Shaping a minibinder for a YjcQ family protein

A helix-borne tryptophan marks this site on the YjcQ family protein from Negativicutes, with glutamates nearby and a threonine-rich stretch of strand completing the surface. The binder is a miniprotein of 94 residues. Every structure and outcome described here is a computational prediction, and none comes from an experiment.

Target sequence: MDNFKIIYKILKVFEKNLDVEEPDWEDLTPKKLNISEVLWQNLIQMLIKAGYIDGIKITSTATGTYLTPINPQITLQGLQYLEENSMMRKAYRLAKGIKDITPGI

Starting binder sequence: SVKELVKKLIELMKKGEKITDEMIKLAIEIVEEIKKSKKAYKIARKVLKKYLGKKGYYINRTDYMVNIYIKAPNNELAVTFYHYRGGYLVQYSN

Structure prediction before any mutation:
């Protein structure tokens, strides 16, 4: 699976949850994304560090690194990333006459 | 009941300055109840919203983790159970 497609899917779940008073994060787990816990943790940490999401605490202990959600949310930078990515995909599709879209987003 | 556990934890956190062992034990018990039952999760969420409002808590129940976070005036506490690692992480500040 393309890590870019996984990142886009993660951010789309966060965007969806902006308009939800009590968001449901069940679709944003390693199992639901069909990726390893290691990859999931690395991607989430990358998104936090890039400033695309926040409200998740990163804790390193003797037994490993843990992600603790406190108020998980997408940032303005994350929303901008989605908008720019969406425009690029539309332009490519129109230019190529694309008949099909790959699953995963 | 998970309702009474959550109410007591909130009461203790609002009264206290520092996070105590009793508060941690209550939070772990709450997470254990939420692990067992989505109904317990929904009850806990309702109680948290009622006594803390929209910004004083976070709660989560997925196939990856069960998590409760409470922010009170002088302290905060998070307890998270991670299914695939089979353990609890307890985090707090005063």

Edited residues always belong to the binder. Each variant is built from the best design so far and compared with it, and its edits are discarded unless they are said to carry forward.

Binder K38, on the third helix, forms a salt bridge with target E26, while loop residue D63 hydrogen bonds to target T29 and touches K31. Will K38->Y with D63->E let the binder engage the target more strongly? No, about as strongly, by prediction. Y38 finds no lasting partner and E63 keeps the aspartate's contacts, which suggests that the salt bridge is dispensable.

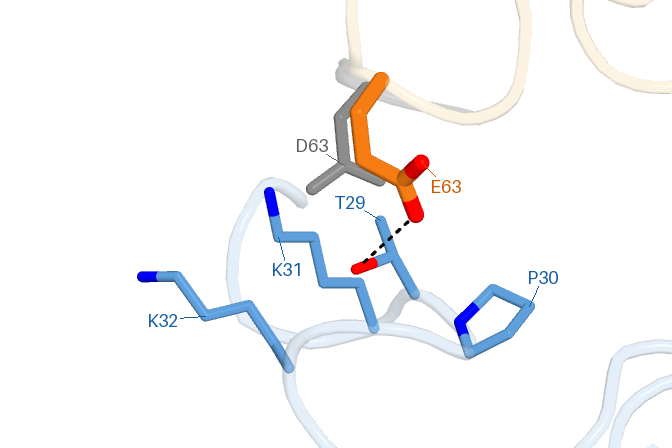
D63->E, with the old side chain gray, the new one orange, and target T29, P30, K31 and K32 blue. Dashes in these pictures mark polar contacts in a single prediction; the text counts only contacts that most of the models share.

On the same helix, R45 pairs with target E22, and on the fourth strand L89 rests against target T59 and Y66. Plainly, does R45->K with L89->Y help or harm? It harms predicted binding greatly, and no reliable bound arrangement emerges. Tyrosine may be too bulky for the leucine's place, though the shorter lysine could also be responsible.

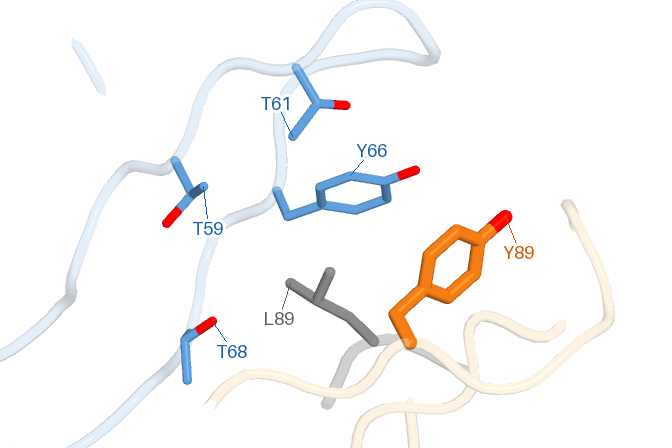
L89->Y beside target T59, T61, Y66 and T68.

T62, on the binder's first strand, nestles against target W25, E26 and T29, while T80, on the third, grazes target T68. Does the variant with T62->G and T80->Y enhance binding? No, it sharply reduces predicted binding, leaving the binder's placement uncertain. Glycine may remove packing and loosen the strand, or tyrosine may crowd the interface.

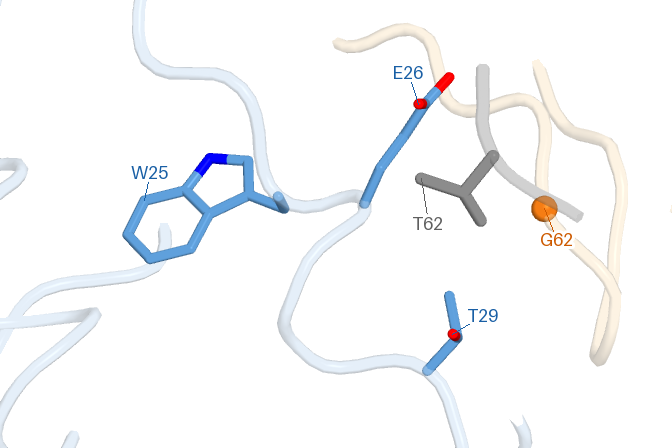
T62->G beside target W25, E26 and T29.

M65, on the binder's second strand, lies against target P69, and binder T80 only brushes target T68. Should we expect M65->Q with T80->R to leave binding intact, or change it? Change it, much for the worse, with no convincing complex predicted. Long polar side chains may be hard to accommodate near the proline's nonpolar ring, but neither edit is tested alone.

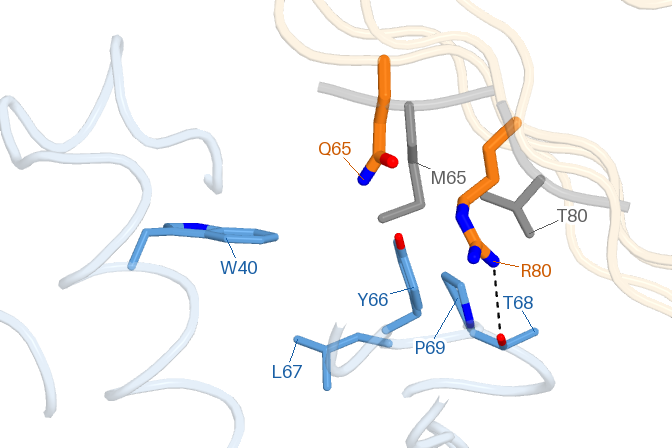
T80->R and M65->Q with target W40, Y66, L67, T68 and P69.

Binder K49, on the third helix, bridges to target E21 and E22, and binder D63 meets target T29 and K31. Is K49->S with D63->R harmful or helpful? Very harmful, apparently, and the prediction settles on no clear pose. Charge could explain either half, since serine gives up attraction to the glutamates and arginine would bring a positive charge near target K31.

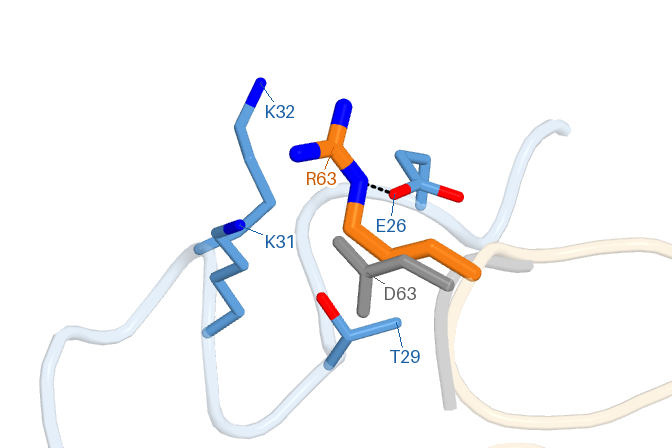
D63->R beside target E26, T29, K31 and K32.

K54, in a binder loop, makes a salt bridge with target E21. Will K54->E let the binder engage more strongly? No, it is predicted to engage about as strongly. E54 has no steady partner, and binder K49 loses its bridge to target E22. These pairings seem to add little, perhaps because water competes well for their charges.

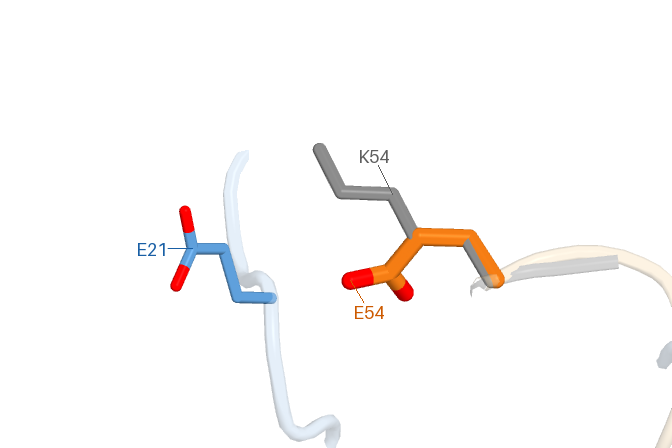
K54->E beside target E21.

N60, on the binder's first strand, lightly touches target W25 and P69, and binder D63 hydrogen bonds to target T29. Simply put, does N60->Q with D63->W help or harm? It harms predicted binding severely. There is no trustworthy pose to inspect, but tryptophan may be too large for a loop position that otherwise makes a close polar contact.

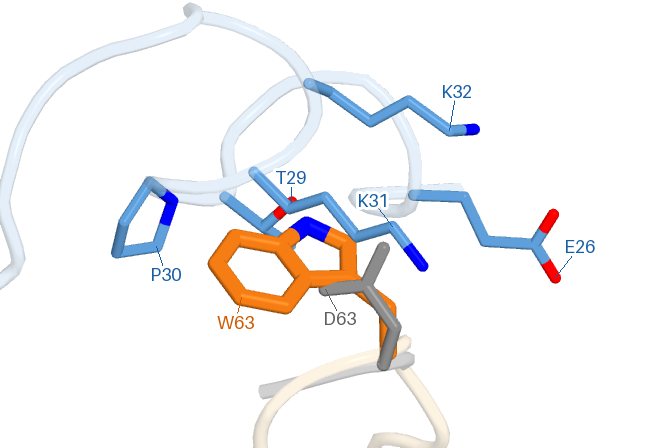
D63->W laid onto the earlier design's pose, with target E26, T29, P30, K31 and K32.

Y58, on the binder's first strand, hydrogen bonds to target W25 and lies against target P69, I70 and P72. Does the Y58->F variant enhance binding? Yes, it greatly enhances predicted binding, and F58 carries forward. The ring keeps its proline and isoleucine contacts and now packs against W25 too. Only a hydroxyl has gone, so this largely nonpolar patch probably prefers a plain ring. A hydrogen bond does not always repay the cost of taking a polar group out of water.

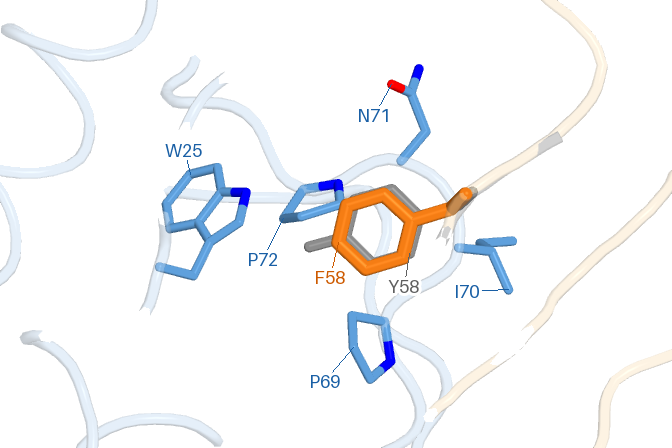
Y58->F among target W25, P69, I70, N71 and P72.

Binder K49 offers its positive charge to target E21 and E22. Should we expect K49->E to leave binding intact, or change it? Change it, for the worse, according to the prediction. E49 holds no stable contact with the target. The likely cause is that attraction to the acidic pair has turned into repulsion, although the same reversal at binder position 54 is tolerated.

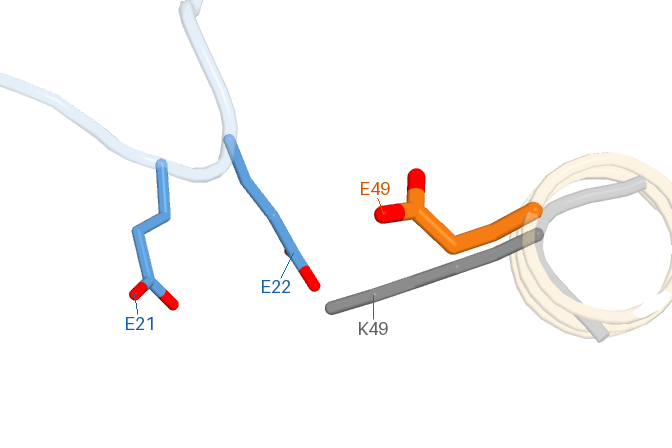
K49->E beside target E21 and E22.

Binder F58 occupies the patch around target W25. Binder Y64, in a loop, lies against target T29, P30, E37 and W40 and hydrogen bonds to E37 and Q41. Is F58->Y with Y64->E harmful or helpful? Very harmful, the prediction suggests. Y58 regains its bond to W25, and binder K54 now touches target E21. E64 keeps much of the packing but sets a negative charge beside E37. Undoing the earlier gain probably costs a good deal, and repulsion may add to it.

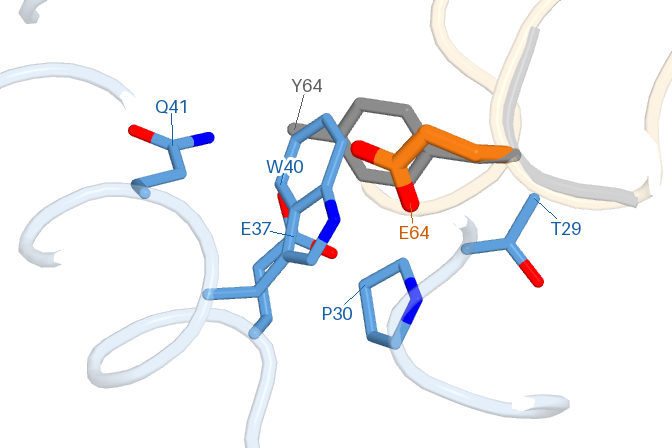
Y64->E among target T29, P30, E37, W40 and Q41.

Binder Y64 hydrogen bonds to target E37 and Q41, and Y84, in another binder loop, leans on target P30 and E37. Will Y64->F with Y84->L let the binder engage more strongly? No, far less strongly, as modelled. F64 keeps the packing without the hydrogen bonds, L84 scarcely reaches E37, and binder Y82 loses its bond to target T68. The missing hydroxyl, the lost ring or both could account for the drop.

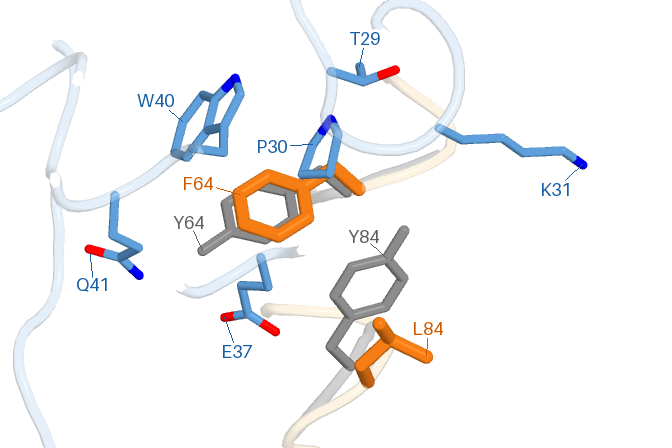
Y64->F and Y84->L with target T29, P30, K31, E37, W40 and Q41.

Q91, on the binder's fourth strand, hydrogen bonds to target T59 and T68. In plain terms, does Q91->N help or harm predicted binding? Neither, really. The shorter amide keeps the bond to T68 and trades T59 for contact with target K57, apparently an even exchange.

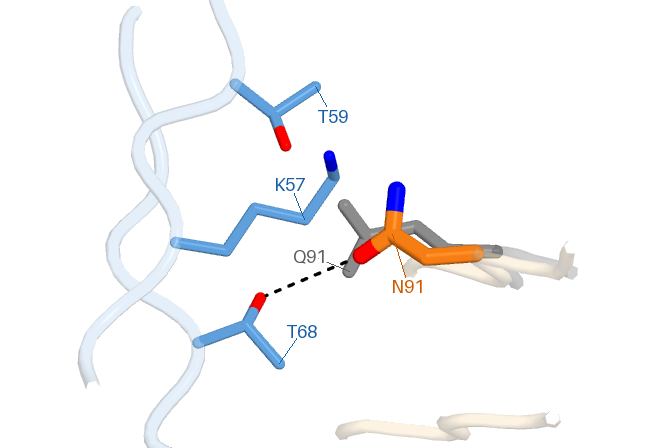
Q91->N beside target K57, T59 and T68.

Binder F58 sits against target W25, P69, I70 and P72, and binder M65 also covers P69. Does the variant with F58->R and M65->K enhance binding? No, predicted binding falls steeply, and the binder has no dependable placement. Both edits put charge against nonpolar surface, which probably offers little to replace the water those charges would shed.

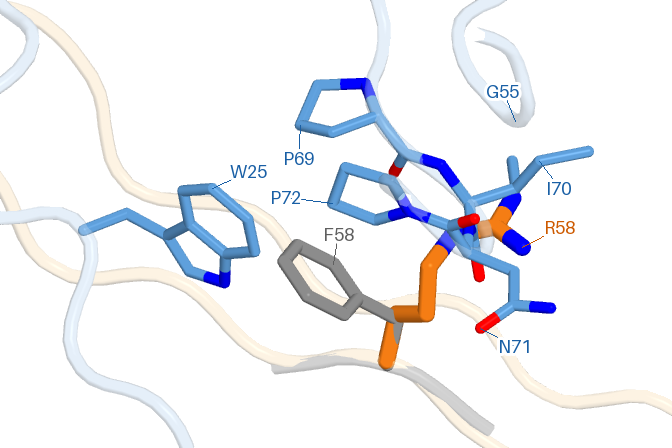
F58->R laid onto the earlier design's pose, with target W25, P69, I70 and P72.

Binder R85, in a loop, forms a salt bridge with target E37, hydrogen bonds to target Q41 and the T65 backbone, and touches Y66. Binder Q91 bonds to target T59 and T68. Should we expect R85->K with Q91->L to leave binding intact, or change it? Change it, for the better, by prediction, and both edits carry forward. K85 keeps only the Y66 contact, L91 packs against target K57 and T68, and binder Y64 loses its bond to E37. The lost polar contacts do not explain a gain. Leucine's packing may outweigh them, but neither edit is isolated.

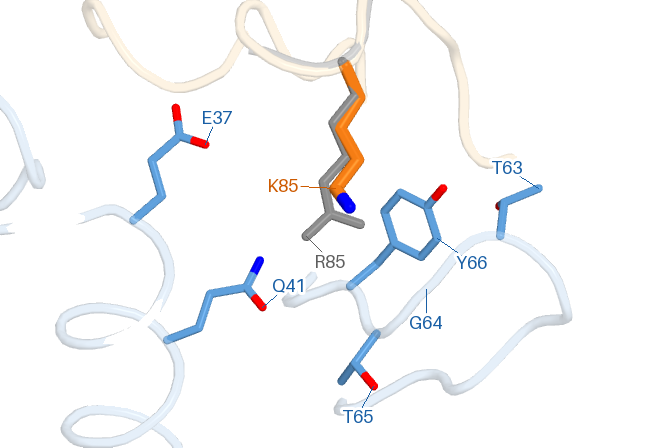
R85->K with target E37, Q41, T63, G64, T65 and Y66.

Binder Y64 now rests on target T29, P30 and W40 and bonds to Q41, while A78, on the binder's third strand, just reaches target T68 and I70. Is Y64->E with A78->I harmful or helpful? Harmful, apparently, to predicted binding. I78 packs against target K57, T68 and I70, and binder N67 gains a bond to the backbone of target P69. However, E64 again sits near target E37, and that repulsion, with the loss of the ring, plausibly outweighs the added contacts.

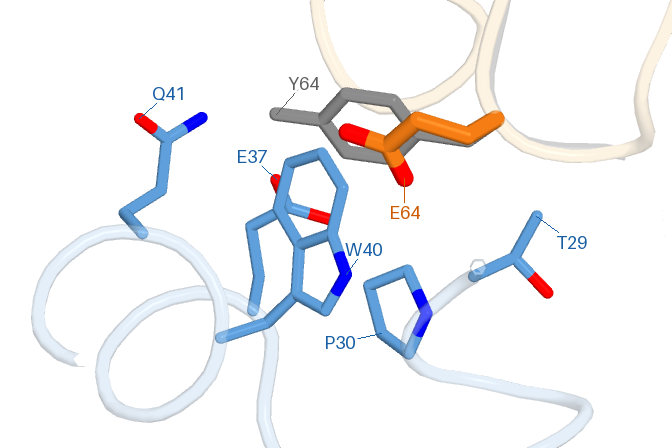
Y64->E beside target T29, P30, E37, W40 and Q41.

R61, on the binder's first strand, skims target E26, and binder L91 lies against target K57 and T68. Will R61->E with L91->F let the binder engage more strongly? No, less strongly, as computed. E61 has no lasting partner, F91 touches only K57, and binder T62 loses contact with E26. The ring may fit less well than leucine, or the new acid may disfavor the approach to E26.

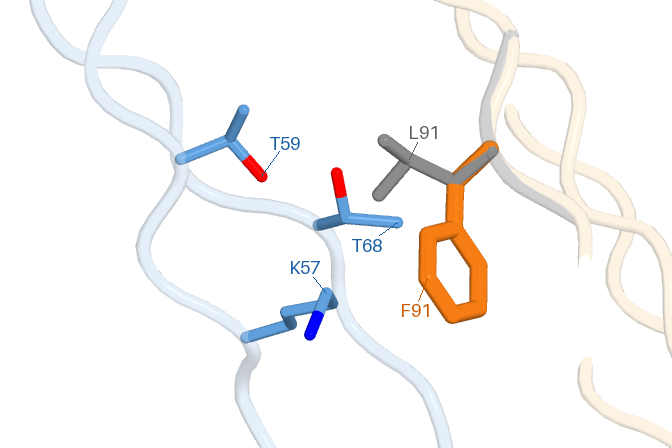
L91->F beside target K57, T59 and T68.

Binder Y64 meets target T29, P30, W40 and Q41, and Y69, on the binder's second strand, touches target I70. Put plainly, does Y64->H with Y69->F help or harm predicted binding? Neither, really. H64 keeps the packing and bonds to target E37 in place of Q41, F69 still touches I70, and binder N67 slips off target P69. Histidine may stand in for tyrosine because it too is a ring that can hydrogen bond.

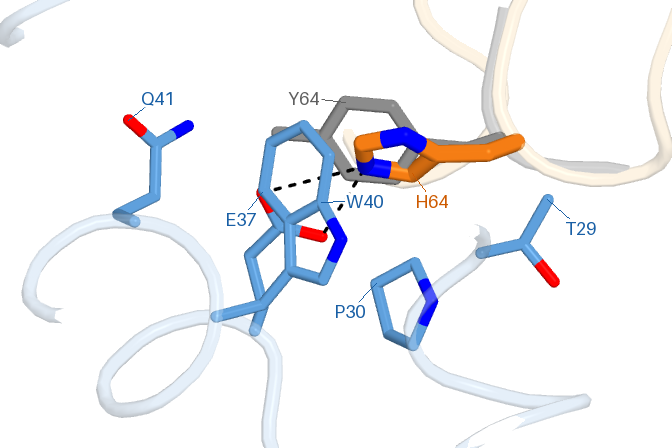
Y64->H among target T29, P30, E37, W40 and Q41.

Binder D63 bonds to target T29 and touches K31, while N67, on the binder's second strand, rests on target P69. Does the variant with D63->S and N67->S enhance binding? Yes, it enhances predicted binding, and both edits carry forward. S63 keeps the T29 bond and also bonds to target E26 through side chain and backbone, while S67 stays against P69. Binder N60 now packs against target W25, and binder K38 loses its bridge to E26. A small neutral hydroxyl probably suits E26 better than an acid does, though S67 may share the credit.

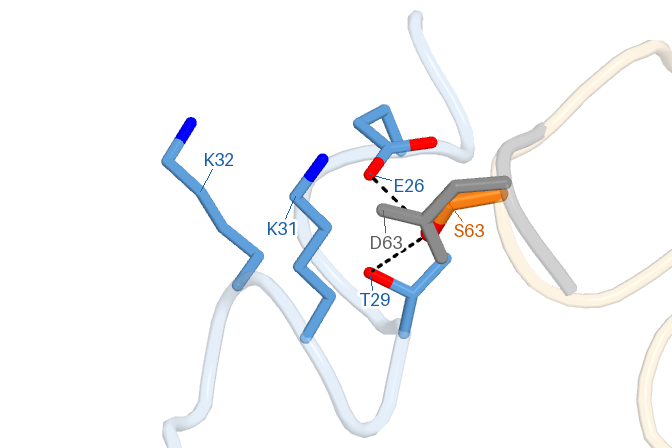
D63->S beside target E26, T29, K31 and K32.

The best design overall combines Y58->F, D63->S, N67->S, R85->K and Q91->L. It is predicted to bind far better than the starting design, with a confidently modelled interface.

Final binder sequence: SVKELVKKLIELMKKGEKITDEMIKLAIEIVEEIKKSKKAYKIARKVLKKYLGKKGYFINRTSYMVSIYIKAPNNELAVTFYHYKGGYLVLYSN

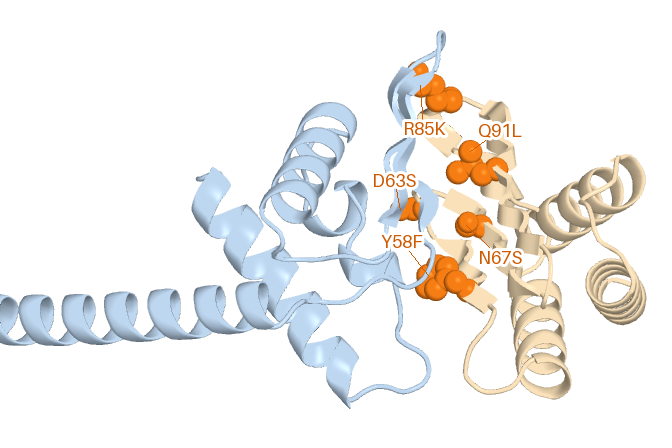
The whole final complex, with the target pale blue, the binder pale orange, and side chains that differ from the start as orange spheres.

The predictions most clearly favor a nonpolar ring at binder position 58, against target W25, P69, I70 and P72. This is the only gain traced to a single edit. Paired edits suggest a hydrogen-bonding ring at binder position 64, near target E37, W40 and Q41, and a small neutral hydrogen-bond donor at 63, facing target E26 and T29. Around these, the favored binder keeps T62 against target W25, Y84 against target E37 and Q41, and M65 and a small S67 against target P69. Binder Y82, K85, L89 and L91 cover the target's strands, where leucine appears to be a suitable size at 89 and 91.

The predictions disfavor an acid at binder position 49, near target E21 and E22, although several individual salt bridges appear expendable. With less certainty, because the edits come in pairs, they also argue against an acid at 64, charge at 58 or 65, glycine at 62, and bulky replacements at 63, 80, 89 or 91.